The starting design was a 66-residue minibinder with this sequence: MSKIKIKKKMTKSEYIKALREYAKENPDESLAILIMPIDPDDPSAFIRFFPNGKPGITVIKISSKE

Its target was an endonuclease/exonuclease/phosphatase domain-containing protein from Lophotrochozoa, or possibly one domain of it: MTFDGQNRKEATQLRLLNSKSATKIGTWNVRSIYIPGKAQTIANEMKAYEIGILGIAEARRNDAGQSKLTSGEMIIYSGHMEDNAQHSEGVAIMLSKEAQTTLIGWEPISARIIMAKFKTTNKRISLNIIQCYAPTNGAEDNIKEEFYQLLEETTRKCSSKDITILMGDLNAKVGSDNTGYEQVMEDMG

Modelled complex:
């Protein structure tokens, strides 16, 4: 059986969790899963797009943990650990039922970084997913430095024989042309 | 659309440094996905950016034949 070389050239479908179908992996800045019903809305979109592993930036859920929706999807999340922390930043990964069966482990690195490790159809290779939400370019330099240092440390811990996917929102932009304005009334268009 | 320059066999730290520099130079863009190659004999790696939008799905193919 010849391996299909054409799939190496572009956004090739990844068959990590199920040898019969592609595993789709995406990332989305959803601006909160803290709001009631939002996690289910995201799960519905994940199902509609047939995404198996969905990284979530700006989840705004504090603490670290996991939970399961009644529809079967699982969320792992990492946010601020301080008592009375505001609901800001936060990252998460939502998993389809199928992806859950291959999850080896996960680690809440910070309010801006979460990592998960999955089995693949190749027993010698794992899949590492790192979902992040970077500080904006306008953030203090030490905050940006700390984020990228921690990100380097996280990726360095991944085995060189594994597939490592870093994804998420670099959040390089700050506001819009009218700096600092965050209005509820967004234009419709 | 700019892309991070990819060298043969970049280390993970080199990818992160390139990503950081790209973000500095492109303040209005969001990073969607960075895929780092795992196979030293497979030079493919890429970063895909999605300005102001929902990120797309990025997939890499690994060789499972030995």
């Amino acid at each position: 059986m010849t391996f299909d070389g054409q799939n190496r050239k572009e956004a090739t479908q990844l068959r990590l969790l199920n040898s019969k179908s592609a595993t789709k992996i995406g990332t989305w800045n959803v601006r909160s899963i803290y709001i009631p019903g939002k996690a289910q809305t995201i799960a519905n979109e994940m199902k509609a797009y047939e995404i198996g592993i969905l990284g979530i930036a700006e989840a705004r859920r504090n603490d670290a943990g996991q939970s399961k929706l009644t529809s079967g999807e699982m969320i792992i999340y990492s946010g601020h650990m301080e008592d009375n922390a505001q609901h800001s930043e936060g990252v998460a990964i939502m998993l389809s039922k199928e992806a859950q069966t291959t999850l080896i482990g996960w680690e809440p690195i910070s309010a801006r970084i979460i990592m998960a490790k999955f089995k693949t159809t190749n027993k010698r290779i794992s899949l590492n997913i790192i979902q992040c939400y970077a500080p904006t370019n306008g953030a203090e330099d030490n905050i940006k430095e700390e984020f990228y240092q921690l990100l380097e440390e996280t990726t360095r811990k991944c085995s060189s024989k594994d597939i490592t996917i870093l994804m998420g929102d670099l959040n390089a932009k700050v506001g819009s042309d009218n700096t600092g304005y965050e209005q509820v009334m967004e234009d419709m268009g | 659309m700019s892309k991070i320059k990819i060298k043969k066999k970049m280390t993970k730290s080199e990818y992160i440094k390139a990503l950081r520099e790209y973000a500095k130079e492109n303040p209005d863009e969001s990073l969607a996905i960075l895929i780092m190659p795992i196979d030293p004999d497979d030079p493919s790696a890429f970063i895909r950016f999605f300005p102001n939008g929902k990120p797309g799905i990025t997939v890499i193919k690994i060789s499972s034949k030995e």

All structures and binding effects described here are computational estimates that would have to be checked by experiment.

The binder's second strand and the loop after it lay along a target strand, with backbone hydrogen bonds from A32, L34 and M36 to target G168, L166 and T164. Its first helix rested against a target helix, where I16 met target L151, E152 and T155, and R20 formed a salt bridge with target E145. Its fourth strand was largely unengaged.

The first variant was P27→S/I60→D/S64→E. Binder P27 had shared a backbone hydrogen bond with target K173, while I60 and S64 had no lasting contacts. Predicted binding was weaker, and the variant could not be placed reliably. Losing a rigid proline or putting a charge in a hydrophobic strand position may have hurt, but the effects were not separable.

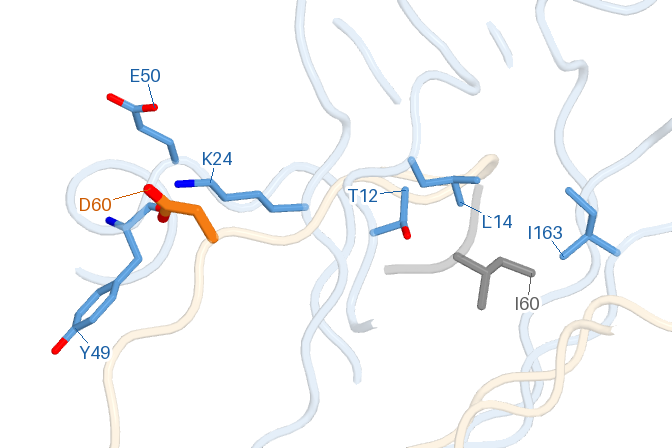
I60→D overlaid on the starting pose near target K24, Y49 and I163, with the old side chain gray, the new one orange and target residues blue. Each close-up shows one of several predicted models, with close polar atoms joined by dashes; the text counts only contacts that most of the models share.

I60→V, again on the starting design, trimmed one carbon from that unengaged fourth-strand residue. The variant was predicted to bind worse. No dependable pose emerged, and the starting contacts did not explain the loss.

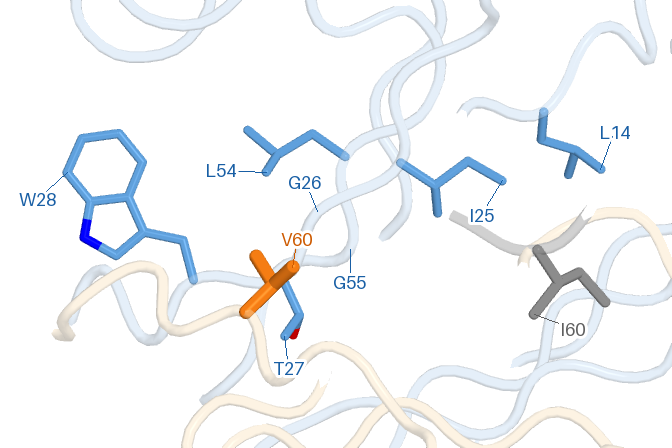
I60→V overlaid on the starting pose, with target I25, T27 and W28.

In E29→N/I33→F/K61→W, the main contact at stake was that of I33 against target M167. Binder E29 had only grazed target A172, as K61 had target T12 and Q13. This was a poorer predicted binder, with an uncertain placement. A phenyl ring might have crowded the paired strands, although either loop substitution could also have been responsible.

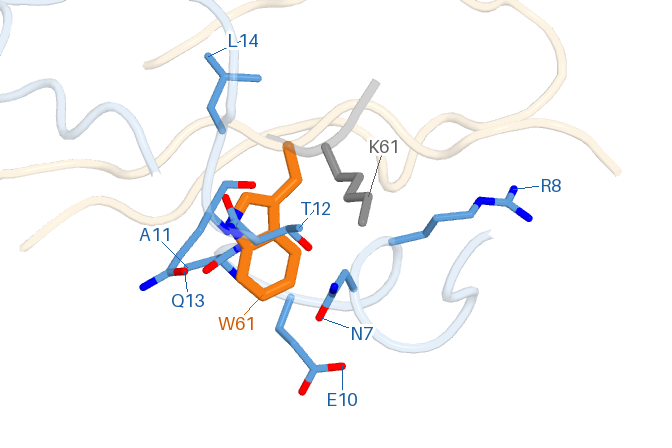
K61→W on the starting pose, beside target T12, Q13 and L14.

P27→D/E29→W/V59→K replaced the proline bonded to target K173, the glutamate brushing target A172 and a valine with no regular partner. Predicted binding weakened, and no clear pose was found. As in the first variant, removing the proline may have loosened its loop, but that substitution was not isolated.

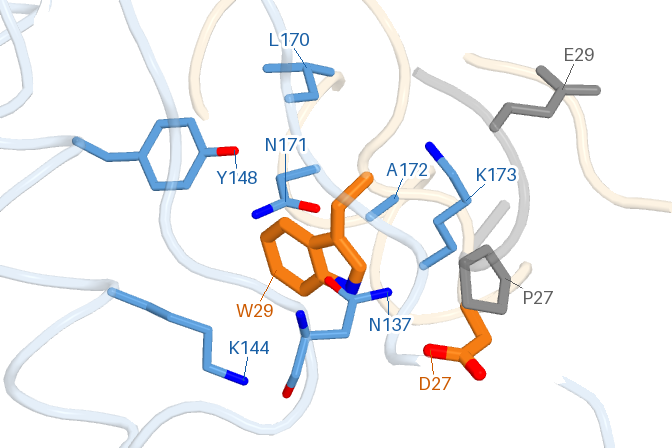
P27→D and E29→W on the starting pose, with target N171, A172 and K173.

K17→N altered a residue of the binder's helix that had no persistent contact with the target. It was predicted to be damaging and left the binding mode unresolved. Asparagine favors helices less than lysine does, so it may have unsettled the helix carrying I16 and R20. The starting design remained the working design.

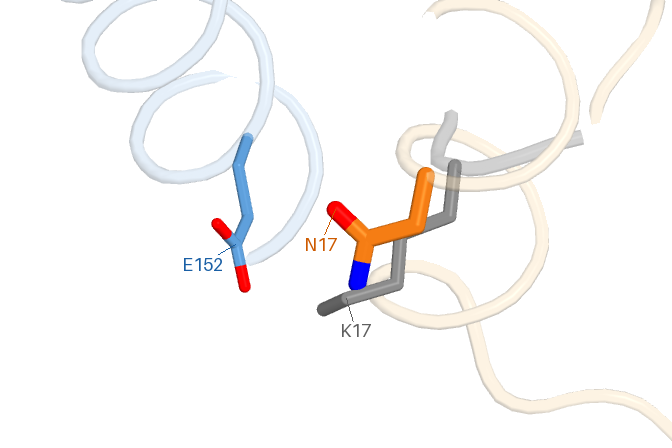
K17→N shown with target E152.

F49→Y/P55→K/I60→V changed a phenylalanine lying against target L170, a loop proline just reaching target W28, and the unengaged I60. Predicted binding was much stronger, and this became the working design. In a shifted pose, K55 lay against target W28 and formed a salt bridge with target E45. The fourth strand now engaged, with backbone hydrogen bonds from G56 to target T27 and from V60 to target T23, and V60 also packed against target I25. Binder S30 gained contact with target N171, Y49 had no stable partner, and A23 lost its bond to target N137.

The added strand pairing plausibly drove the gain, perhaps because removing the proline freed the backbone leading into it. No substitution could be credited individually, however, and I60→V alone had weakened predicted binding.

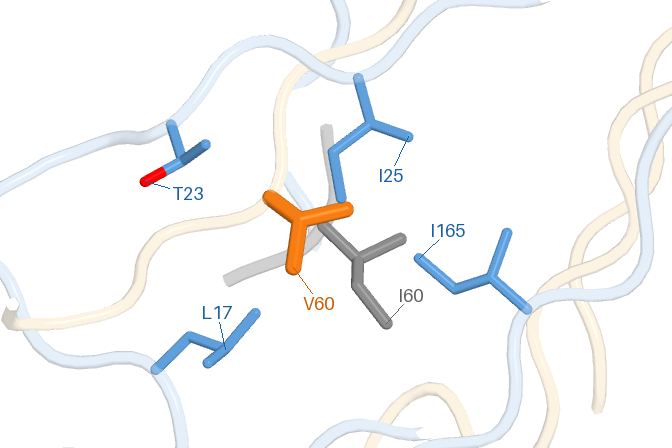
I60→V with target L17, T23, I25 and I165, the old binder overlaid on the new pose.

M36→R was made on this new background, where the methionine both packed against target T164 and paired with its backbone. The variant was predicted to bind far worse and had no reliable pose. Arginine can make the same backbone bond, so the likelier problem was a charged side chain where nonpolar packing was needed.

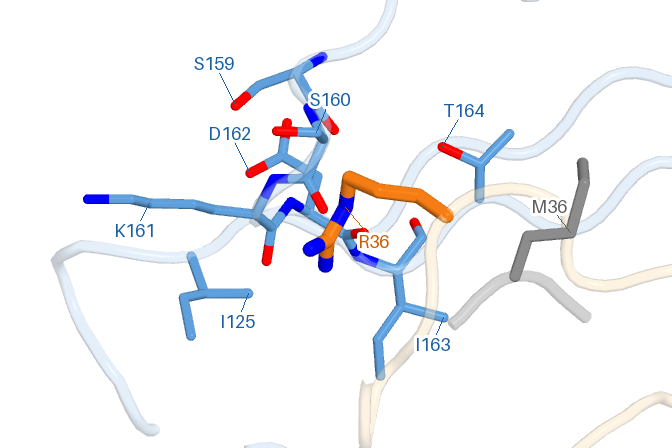
M36→R on the working design's pose, with target D162, I163 and T164.

P27→W/D41→Y/I62→M involved three binder loop residues. P27 had a backbone hydrogen bond to target N171, D41 had no consistent contact, and I62 leaned on target T120. Predicted binding was much weaker, with no trustworthy placement. Bulky aromatics may have disturbed the loops, or methionine may have fitted less well than the branched isoleucine.

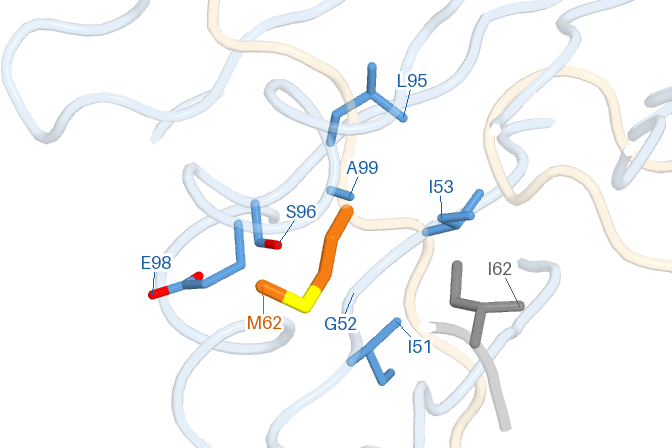
I62→M on the working design's pose, with target I51, I53 and L95.

D39→I/I62→Y/S63→Q also replaced the isoleucine against target T120, along with an unengaged aspartate and a serine that skimmed target T121. The result was a far poorer predicted binder whose pose was undetermined. Tyrosine may have been too large for position 62, though no new contacts were available to support this.

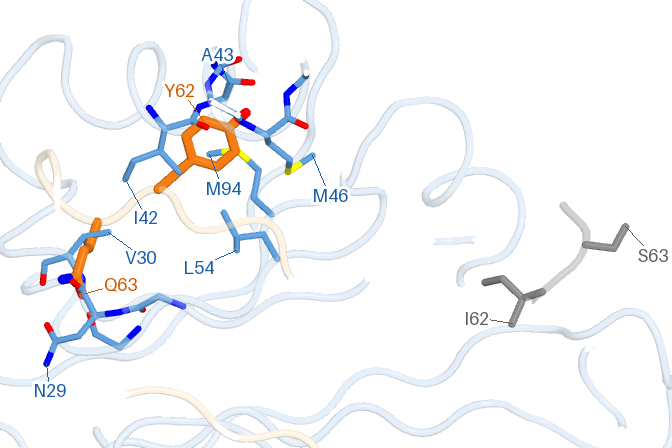
I62→Y and S63→Q on the working design's pose, with target W28, E45 and M46.

Before L31→F/G56→K/I62→S, binder L31 sat against target T27 and D169, G56 paired with the backbone of target T27, and I62 touched target T120. The combination was predicted to be severely damaging and gave no credible pose. It added bulk on both binder strands beside target T27 and removed hydrophobic surface at position 62, any of which could have mattered.

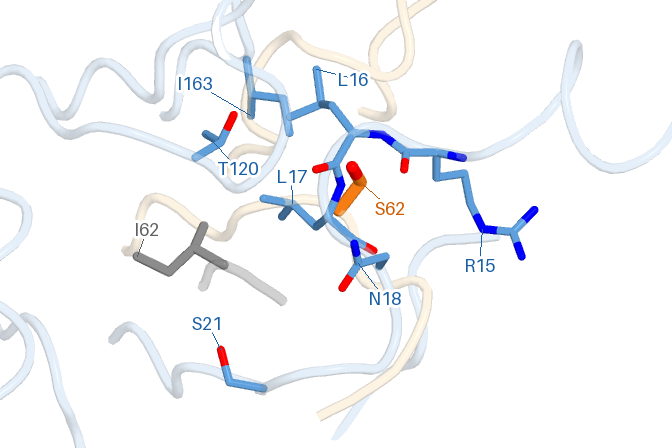
I62→S on the working design's pose, with target L16, T120 and I163.

L34→K/P37→S/I38→F changed a leucine that held target L166 through both backbone and side chain. Binder P37 had only light contact with target S160 and D162, and I38 had none that persisted. Predicted binding became far weaker, and the complex could not be modelled with confidence. Burying lysine against a target leucine was a plausible cause, although the loop substitutions may have contributed.

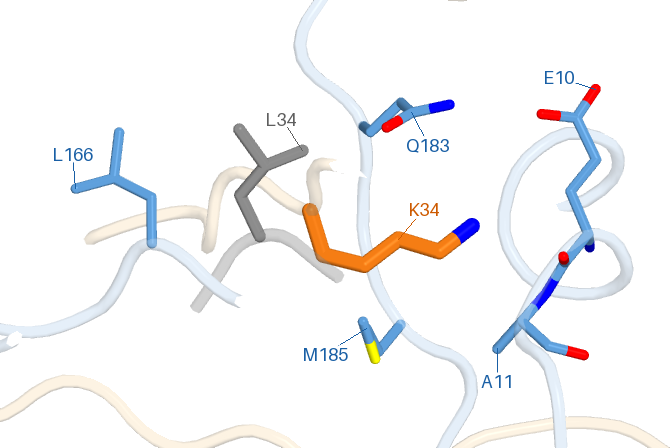
L34→K shown with target L166, Q183 and M185.

G56→N, on its own, added a side chain to the glycine paired with target T27. The modelled interface deteriorated sharply. The pose moved, and N56 merely brushed target T27 and W28. Binder V60 switched its backbone bond from target T23 to I25 and lost its packing on that isoleucine, while P27 lost its bond to target N171. The strand appeared to have slipped out of register, suggesting that position 56 needed glycine's small size or flexibility, which would also fit the earlier variant carrying lysine there.

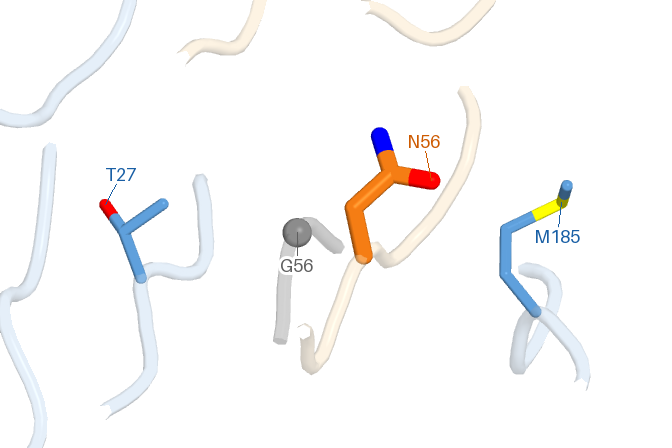
G56→N shown with target T27 and M185.

K24→R/R48→I/K55→R replaced a lysine that grazed target N137, an arginine without a regular partner, and the lysine engaging target W28 and E45. It was predicted to bind much worse, and its placement was unclear. Keeping a positive charge at position 55 was not enough in this combination. Arginine's broader tip may have fitted poorly, or the other substitutions may have been at fault.

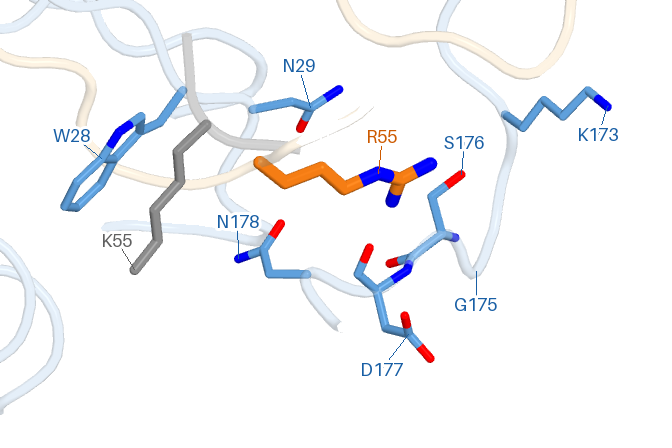
K55→R on the working design's pose, with target W28, N29 and D177.

K55→M exchanged that same lysine, with its packing on target W28 and salt bridge to target E45, for an uncharged chain of similar length. The modelled interface improved greatly, and the variant became the working design. As the pose adjusted, M55 settled among target W28, L54 and Y181. Binder I16 traded target T155 for Y148, L19 left target L170, and A23 lost a hydrogen bond to target N171. Because this substitution came alone, it suggested that filling the aromatic and aliphatic pocket was worth more than the salt bridge, probably in part because no charge had to be stripped of water.

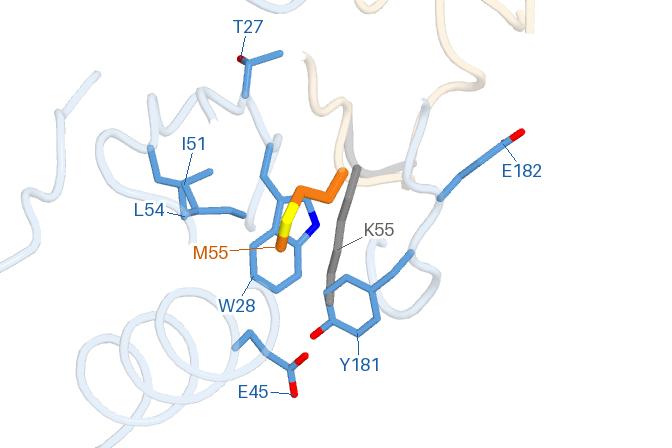
K55→M shown with target W28, E45, L54 and Y181.

L31→Y enlarged a second-strand residue that now rested on target T27, G168 and D169. Predicted binding was far weaker. Y31 kept target T27 and D169, reached target W28 and N29, and hydrogen-bonded to the latter's backbone, but the pose shifted. The binder's helix regained the contacts it had given up with K55→M, while I16 lost target Y148 and L166 and A23 lost target L170. The ring may have levered the binder out of its better seating despite making new local contacts.

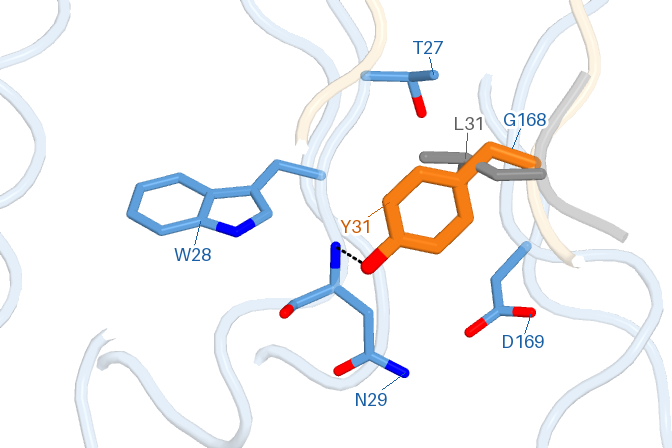
L31→Y shown with target T27, W28, N29, G168 and D169.

M1→N/L31→K/A32→L changed the same leucine, the methionine touching target V184 and the alanine paired with target G168. This was a much poorer predicted binder with no well-defined pose. Charge and bulk may have disrupted the close strand pairing. Every replacement of L31 had accompanied a large loss, though only tyrosine was tested alone.

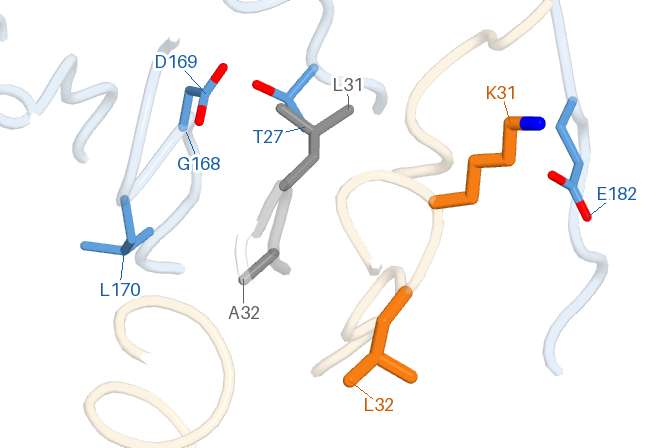
L31→K and A32→L on the working design's pose, with target T27, G168, D169 and L170.

T58→V swapped a hydroxyl for a methyl group on a fourth-strand residue paired with the backbone of target I25. It was predicted to be tolerated, with binding about unchanged, and was not carried forward. V58 kept the backbone bond, and L19 regained contact with target L170. Both side chains are beta-branched and suit strands, so the hydroxyl probably mattered little.

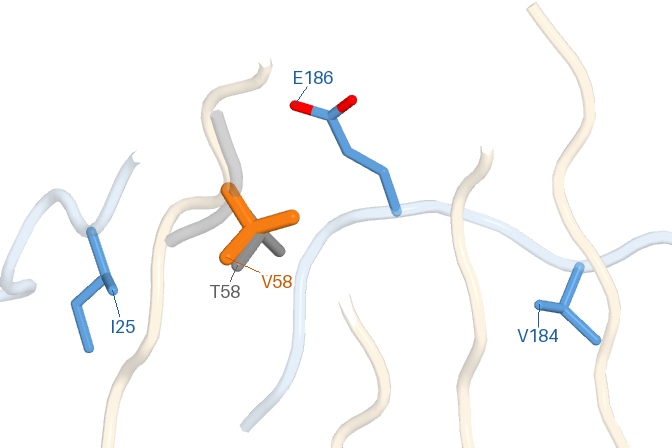
T58→V shown with target I25, V184 and E186.

The best design overall carried F49→Y/P55→M/I60→V and was predicted to bind far better than the start: MSKIKIKKKMTKSEYIKALREYAKENPDESLAILIMPIDPDDPSAFIRYFPNGKMGITVVKISSKE

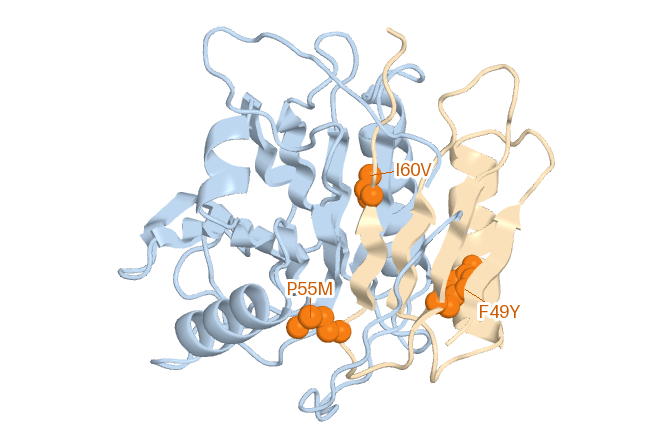
The whole final complex, with the target pale blue, the binder pale orange and the side chains of F49→Y/P55→M/I60→V as orange spheres.

The predictions favored a binder that paired with two stretches of target backbone: A32, L34 and M36 with target G168, L166 and T164, and G56, T58 and V60 with target T27, I25 and T23. The clearest side-chain preference was for flexible, nonpolar methionine over lysine at binder position 55, against target W28, L54 and Y181. Leucine was favored at binder position 31, methionine at 36 and glycine at 56, while 58 accepted threonine or valine. Aliphatic I33, L34 and I62 appeared worth keeping, although they were changed only in combinations, and the separate value of Y49 and V60 remained unproven. The binder's helix supplied hydrophobic packing through I16 and a salt bridge from R20 to target E145, neither of which was varied.

The predictions disfavored charge or extra bulk along the binder's paired strands, asparagine at helix position 17 and, less certainly, the loss of P27. An added polar contact was not enough to improve predicted binding, which seemed to depend more on keeping the strands in register and the hydrophobic pocket filled.